Q: A glutamate sits beside a nonpolar patch on the helices of our target, a bacterial CarD family transcriptional regulator.

The target sequence: MKVEILGKRRNNLMFNTGDKVVYPLYGAGVIDAIEEHTVLGELQRYYIVRLLIGGMKVMVPVMPIKEQMKLRKIIEKDDMNRVMDVLENSQIPIIQDWKARYQTNLEKMKTGCIYKVAEVTKNLFCRNKEKGLSSAEKRLFETACSAITSEIAFVQDIGLEQANIMVSTILAQN

The starting antibody Fv: VH: DVQLQESGPSLVKPSQTLSLTCSVTGDSIIIFSWSWIRKFPGNRLEYMGYVDPSGDPYYNPSLKSRISITRDTSKNQYYLDLNSVTTEDTATYYCANRSLSYWGQGTLVTVSA VL: DIVLTQSPATLSVTPGNSVSLSCRASQSVEVALHWYQQKSHESPRLLIKYAYIVLSGIPSRFSGSGSGTDFTLSINSVETEDFGMYFCQQSSSKPATFGGGTKLEIK

A model of the two together, with the target as the first chain:
Amino acid sequence: MKVEILGKRRNNLMFNTGDKVVYPLYGAGVIDAIEEHTVLGELQRYYIVRLLIGGMKVMVPVMPIKEQMKLRKIIEKDDMNRVMDVLENSQIPIIQDWKARYQTNLEKMKTGCIYKVAEVTKNLFCRNKEKGLSSAEKRLFETACSAITSEIAFVQDIGLEQANIMVSTILAQN
Amino acid sequence: DVQLQESGPSLVKPSQTLSLTCSVTGDSIIIFSWSWIRKFPGNRLEYMGYVDPSGDPYYNPSLKSRISITRDTSKNQYYLDLNSVTTEDTATYYCANRSLSYWGQGTLVTVSA
Amino acid sequence: DIVLTQSPATLSVTPGNSVSLSCRASQSVEVALHWYQQKSHESPRLLIKYAYIVLSGIPSRFSGSGSGTDFTLSINSVETEDFGMYFCQQSSSKPATFGGGTKLEIK
């Protein structure tokens, strides 16, 4: 049966105002608002995300749920054990070529997956202790630490200072 | 969901080697570290050591060269060997992951003539 | 080795009352202090990691606090299922070490 074509507005938002979300490479934040803006002559809805670290606001286009690749909700408390396990003890064979190592870590960071970000964080922490990091790797490590810290702060409902101390303590485990 | 189970003899004679197996299900042992802990009569817990993802062990200095922790990744098992046991080694032995968040059920090993 | 001293050794409590268990480290462990419960004939159960992170499946009446050398496990309104042994454990320095335990028993 053909129904008259009605513009089906997107009532299927993946996220709502107040949701705590992660934006890959930038870390965890809160959706402050959903706003419409005209961009290049087209009306587009945006999630207005306020990042926990630095307080910066970013505009993320609202997309169909299957295409909403830039945001995810923060993990559940139940998932924290696995995150801590990865930060404490995970070892991945070190790629010897530094360019390949950097690119592999960057691709993991771009996924926004907390477990892959935690792997990068631990690997770079251990590398830094043994041989130090290049300037590019130091920036990647700082990005990884900030992403993990901001998400843990929300998941555990603790301040950033406490979350930083916790992450530092976890990473320092042998 | 990770599960650990200890197996081995419950009675060992003094001067012999205590040998235990930990069978791990629900995860591969290759990429994590795995521990042995024991609890003496009187509720004293002692961390014995671990084996890391490279197969390299760490041993509590209190056990010096008496202890060996090894693994067989094809069987997803790791092992404790404690040499030259005395009655002071009577304890409940546990296997656990490195962070001590998953524990086996424990096995009581008595060292007695 | 880092020595962990738990007090009291035994704590008798009527269900419904609140209790605090102490763990003191011989040197700073920062927040690398963890709490376990062990009931008779059971394996240790991790309750709290890194001084104050309560694990999933642990009742909200359990909480932890402290840093450095002085740590506390608190149980708000003790229930009958809470009786048993409680151990602290540090992971700041090798070897990992445990406290001597606090027995929580019914009054």

How do they meet?

A: Numbering each chain sequentially, that glutamate is target E88. It pairs with light-chain K49 and hydrogen-bonds to light-chain Y50, while CDR-L2 covers target M84 and M166. All structures and outcomes here come from prediction, not from an assay.

Q: Is the candidate with heavy-chain I30->Y and light-chain V31->I and I53->L predicted to bind better?

A: Yes, and it becomes the parent sequence. Heavy-chain Y30 has no steady contact, light-chain I31 still touches target I165 and T169, and light-chain L53 keeps target Q156 and M166 but leaves M84. The gain may arise nearby in CDR-H1, where heavy-chain D27 now forms a salt bridge with target R82 and heavy-chain F32 rests against target R82 and D85.

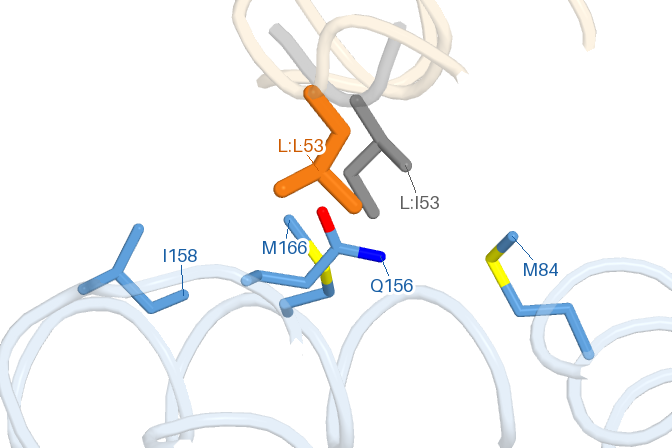
Light-chain I53->L near target M84, Q156 and M166, with the old side chain gray, the new one orange and target residues blue. These views use one predicted model apiece and draw its polar contacts as dashes; some don't hold up in repeat predictions, and the text doesn't count them.

Q: Do heavy-chain F32->Y and R98->K tend to improve or spoil predicted binding?

A: Neither, so the parent stays. Heavy-chain K98 keeps arginine's hydrogen bond to the target N174 backbone and adds contact with target N89. However, heavy-chain Y32 leaves target R82 and D85, and the R82 salt bridge disappears. Gains and losses may cancel.

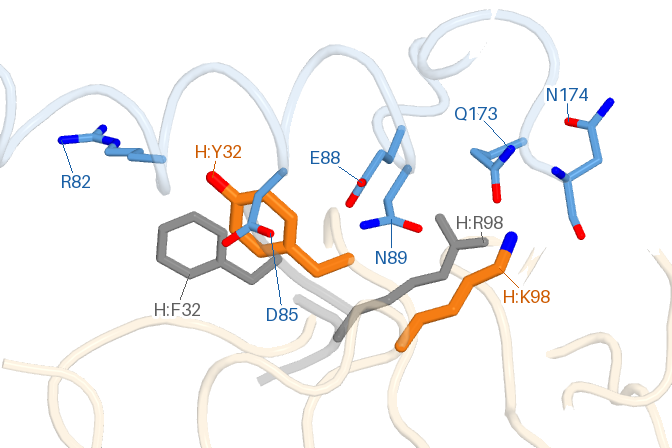
Heavy-chain F32->Y and R98->K near target R82, D85, N89 and N174.

Q: Are heavy-chain D52->N and S54->N with light-chain Y50->Q a predicted upgrade?

A: No, a large downgrade, with no reliable binding pose. Both heavy-chain positions only graze target Q91 in the parent, whereas light-chain Y50 lies against target M84, T169 and I170 while bonding to E88. Glutamine lacks that broad ring, making it the likeliest cause.

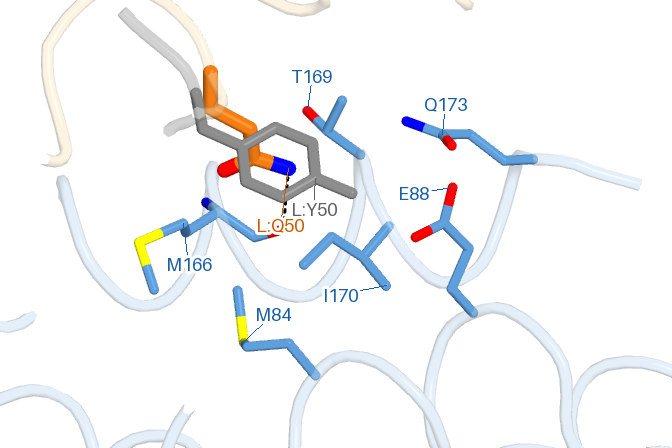
Light-chain Y50->Q near target M84, E88, T169 and I170.

Q: Is predicted binding worse or better with heavy-chain S101->T and light-chain V54->I and S56->F?

A: Much worse. Heavy-chain T101 settles against target N81, but light-chain I54 loses valine's backbone hydrogen bond to target K77. Light-chain F56 still touches target K77 and D78, yet has no hydroxyl to bond with D78. This charged edge seems to favor a small polar partner.

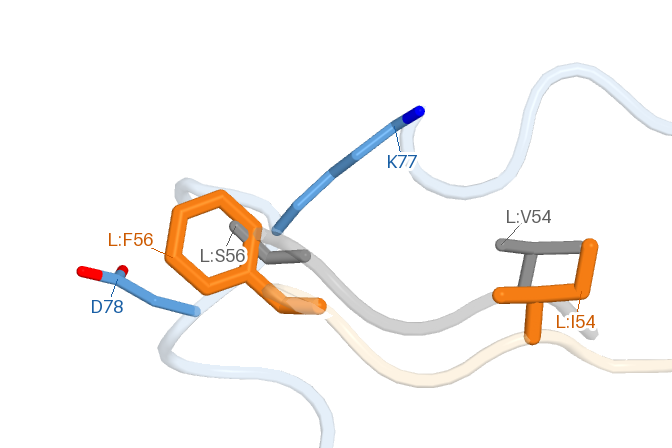
Light-chain V54->I and S56->F near target K77 and D78.

Q: Is predicted binding lost or gained with heavy-chain Y50->S and light-chain I31->Y and K49->Y?

A: It falls sharply, and no dependable pose emerges. Heavy-chain Y50 only brushes target N174 in the parent. More plausibly, replacing light-chain K49 costs the salt bridge to target E88, or tyrosine at light-chain 31 crowds target I165 and T169.

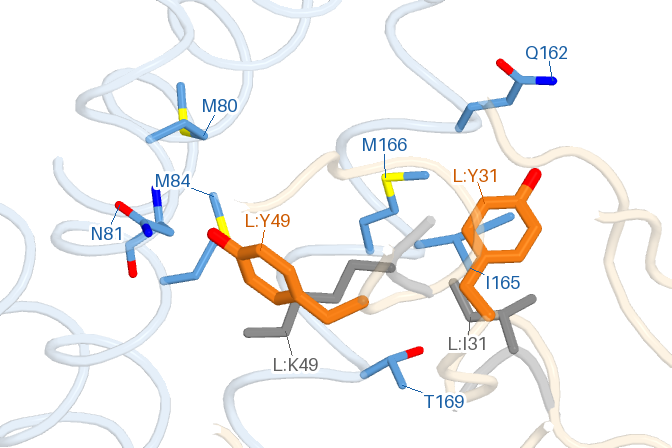
Light-chain I31->Y and K49->Y near target M84, I165 and T169.

Q: Is the candidate with heavy-chain Y50->S, S54->I and S99->R predicted to bind better?

A: No, worse. The first two positions contribute little contact either way. Heavy-chain R99 trades serine's hydrogen bond to target D85 for salt bridges with D85 and E88, but the salt bridge to target R82 and the backbone bond to K77 vanish. The long side chain may shift its neighbors despite its complementary charge.

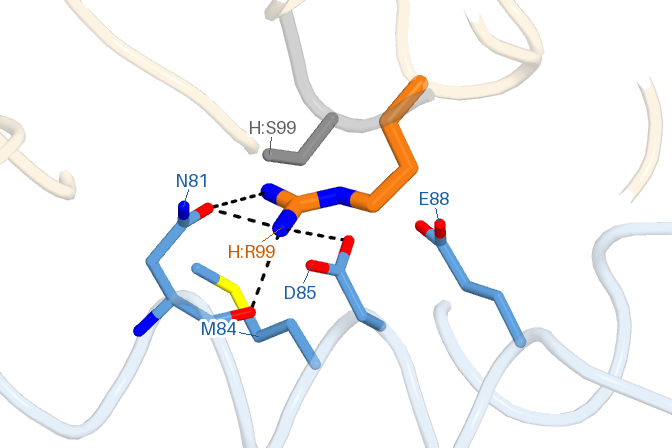
Heavy-chain S99->R near target D85 and E88.

Q: Do heavy-chain I29->K and R98->K tend to help or harm predicted binding?

A: They help, and this becomes the parent sequence. Heavy-chain K29 makes a backbone hydrogen bond to target R82, where isoleucine had no steady contact. Heavy-chain K98 keeps target N174 and adds a hydrogen bond to N89. Heavy-chain D27 also gains a backbone bond to target R82, and heavy-chain Y30 now reaches target V86 and Y115. CDR-H1 appears better seated, though neither substitution can be credited alone.

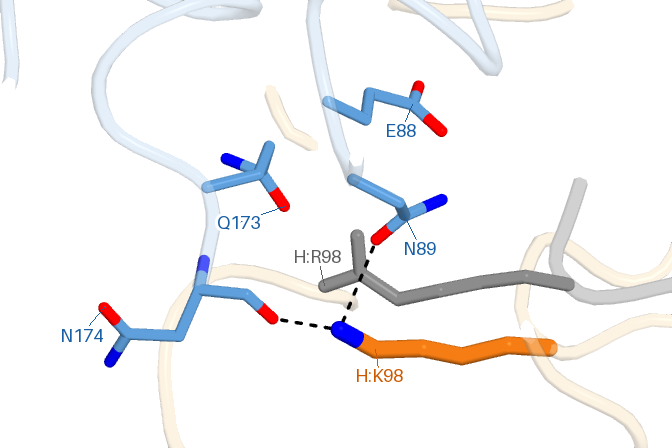
Heavy-chain R98->K near target N89 and N174.

Q: Is heavy-chain N97->S with light-chain Y50->R a predicted upgrade?

A: No, a steep downgrade, without a credible pose. Heavy-chain N97 has only marginal contact with target D85 in the parent. Arginine could in principle pair with target E88, but it probably cannot replace the tyrosine ring against target M84 and I170.

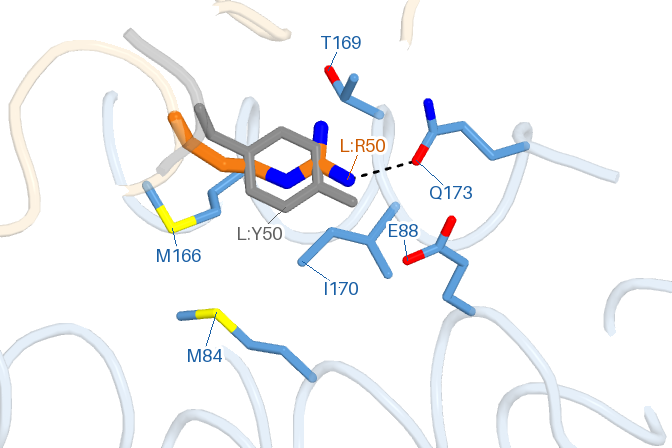
Light-chain Y50->R near target M84, E88 and I170.

Q: Is predicted binding worse or better with heavy-chain S54->T and S99->N and light-chain Y52->P?

A: Far worse. Heavy-chain T54 makes no steady contact, and heavy-chain N99 bonds to target D85 and E88 but loses serine's link to N89. Light-chain P52 keeps target M166 while giving up tyrosine's packing and hydrogen bond at target Q162; proline may also distort the loop. The salt bridge to target R82 goes too.

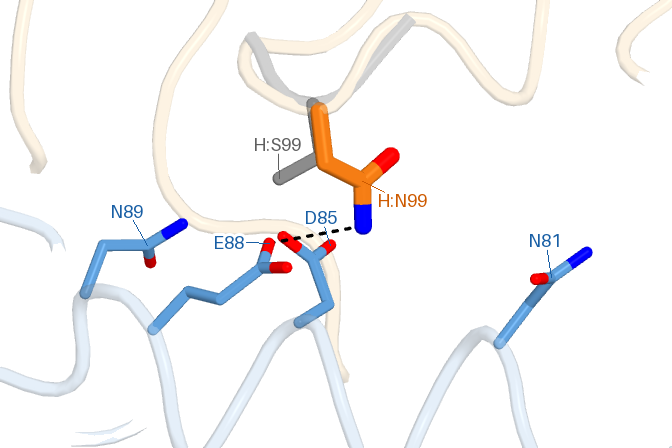
Heavy-chain S99->N near target D85, E88 and N89.

Q: Is predicted binding lost or gained with heavy-chain K29->I and P53->S?

A: It declines. Heavy-chain S53 hydrogen-bonds to target Q91, which proline scarcely reaches, but heavy-chain positions 27 and 29 both lose their backbone bonds to target R82. That suggests lysine helps position the loop.

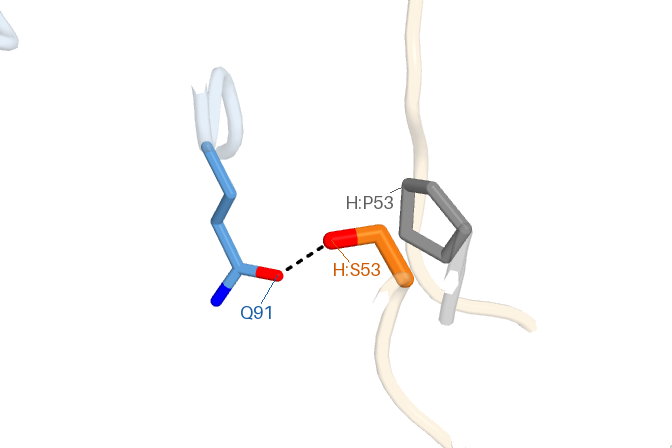
Heavy-chain P53->S near target Q91.

Q: Is the candidate with heavy-chain Y30->L and light-chain L53->F predicted to bind better?

A: No, comparably, so the parent stays. Heavy-chain L30 still covers target V86 and Y115. Light-chain F53 keeps target Q156 and exchanges M166 for K77, M80 and M84, while heavy-chain K29 loses its bond to target R82. Both positions seem to tolerate another sizable hydrophobic side chain.

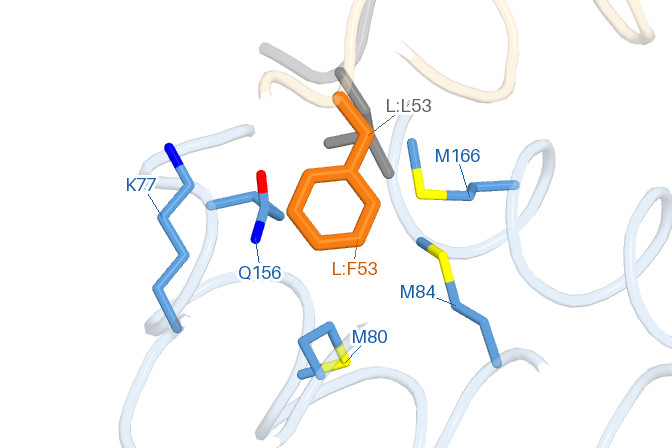
Light-chain L53->F near target K77, M80, M84, Q156 and M166.

Q: Do heavy-chain Y30->T and S99->T tend to improve or spoil predicted binding?

A: They spoil it. Heavy-chain T30 keeps target V86 and Y115 and bonds to R82, although heavy-chain K29 loses its own bond there. Heavy-chain T99 retains the hydrogen bond to target D85 but loses those to E88 and N89. Its extra methyl may disturb serine's close fit.

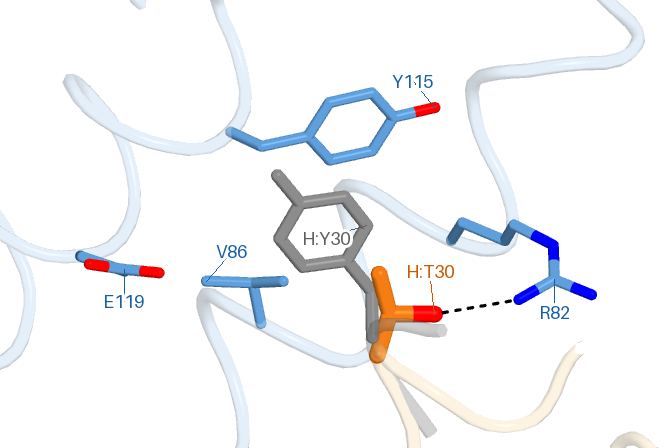
Heavy-chain Y30->T near target R82, V86 and Y115.

Q: Are heavy-chain D27->E and Y30->M a predicted upgrade?

A: No, a downgrade. Heavy-chain E27 keeps the charge but loses both the salt bridge and the backbone bond to target R82, so length may matter. Heavy-chain M30 holds target V86 but swaps Y115 for D85. Heavy-chain K29 and K98 also lose their hydrogen bonds to target R82 and N89, respectively.

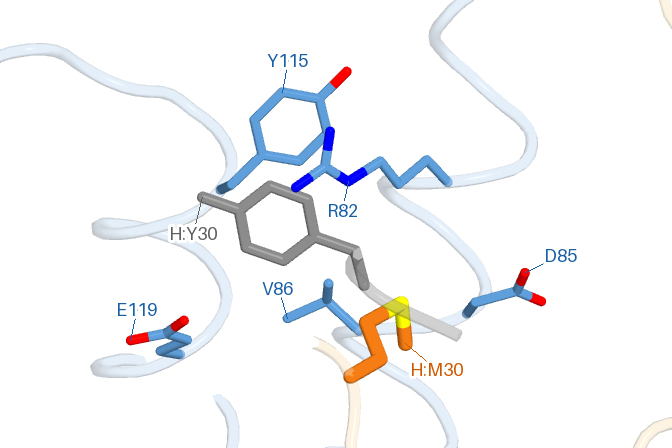
Heavy-chain Y30->M near target R82, D85, V86 and Y115.

Q: Is predicted binding worse or better with heavy-chain K98->A and S99->K and light-chain Y50->R?

A: Much worse, with no trustworthy pose. Alanine cannot supply lysine's side-chain bonding toward target N89 and N174, and lysine is far longer than the serine between target D85, E88 and N89. The light-chain ring beside target M84 is also gone. Any of these could be responsible.

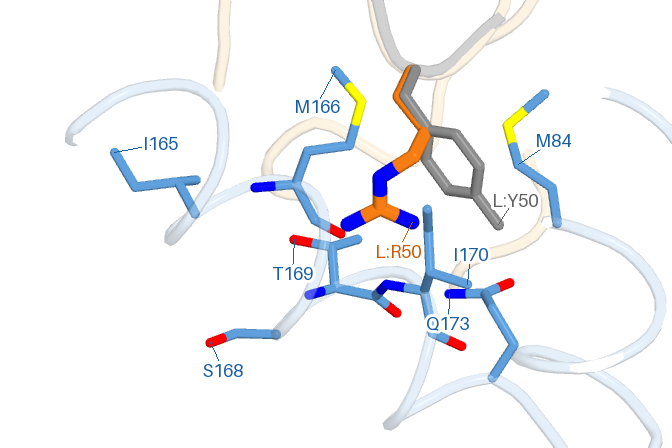
Light-chain Y50->R, laid onto the parent's pose, near target M84, T169, I170 and Q173.

Q: Is predicted binding lost or gained with heavy-chain K29->Y and light-chain L55->D?

A: It declines. Light-chain D55 turns a faint contact with target N81 into a hydrogen bond, but heavy-chain Y29 loses the backbone bond to target R82. Heavy-chain S99 also loses its bond to target E88, and light-chain I31 and Y50 slip from target I165 and Q173, respectively. These losses apparently outweigh the gain.

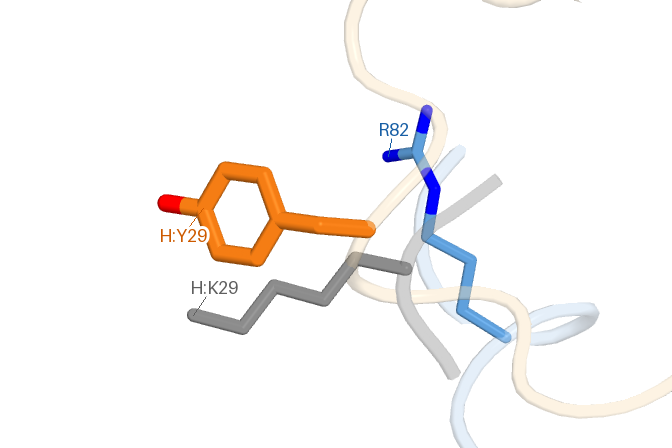
Heavy-chain K29->Y near target R82.

Q: Which design comes out best?

A: The one carrying heavy-chain I29->K, I30->Y and R98->K with light-chain V31->I and I53->L. It has a confidently modelled interface and is predicted to bind far better than the start.

Its sequence: VH: DVQLQESGPSLVKPSQTLSLTCSVTGDSKYIFSWSWIRKFPGNRLEYMGYVDPSGDPYYNPSLKSRISITRDTSKNQYYLDLNSVTTEDTATYYCANKSLSYWGQGTLVTVSA VL: DIVLTQSPATLSVTPGNSVSLSCRASQSVEIALHWYQQKSHESPRLLIKYAYLVLSGIPSRFSGSGSGTDFTLSINSVETEDFGMYFCQQSSSKPATFGGGTKLEIK

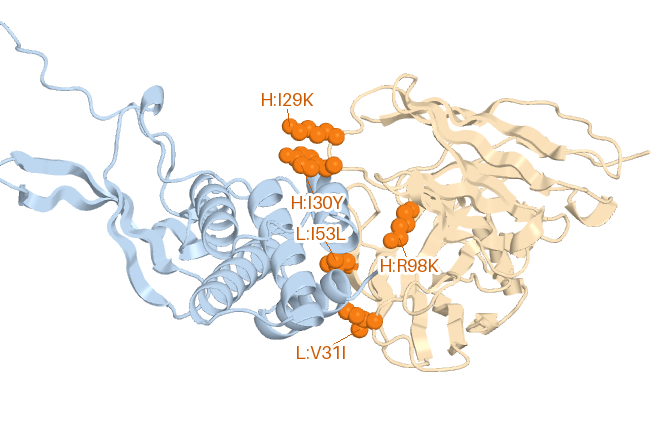
The whole final complex, with the target pale blue, the binder pale orange and side chains that differ from the start as orange spheres.

Q: What does this target want from a binder?

A: The predictions favor light-chain K49 and Y50 around target E88 and M84, light-chain Y52 at target Q162, and hydrophobic side chains at light-chain 31 and 53 along the target helix bearing M166. Light-chain V54 and a small polar S56 suit target K77 and D78.

They also favor heavy-chain D27 and K29 holding target R82, with sizable hydrophobic residues at heavy-chain 30 and 32 over target V86. Heavy-chain K98 reaches target N89 and N174, while a compact heavy-chain S99 bonds to target D85, E88 and N89.

Although no substitution is tested alone, the predictions argue against replacing light-chain Y50, enlarging heavy-chain S99, or gaining a peripheral hydrogen bond at the cost of the network around target R82.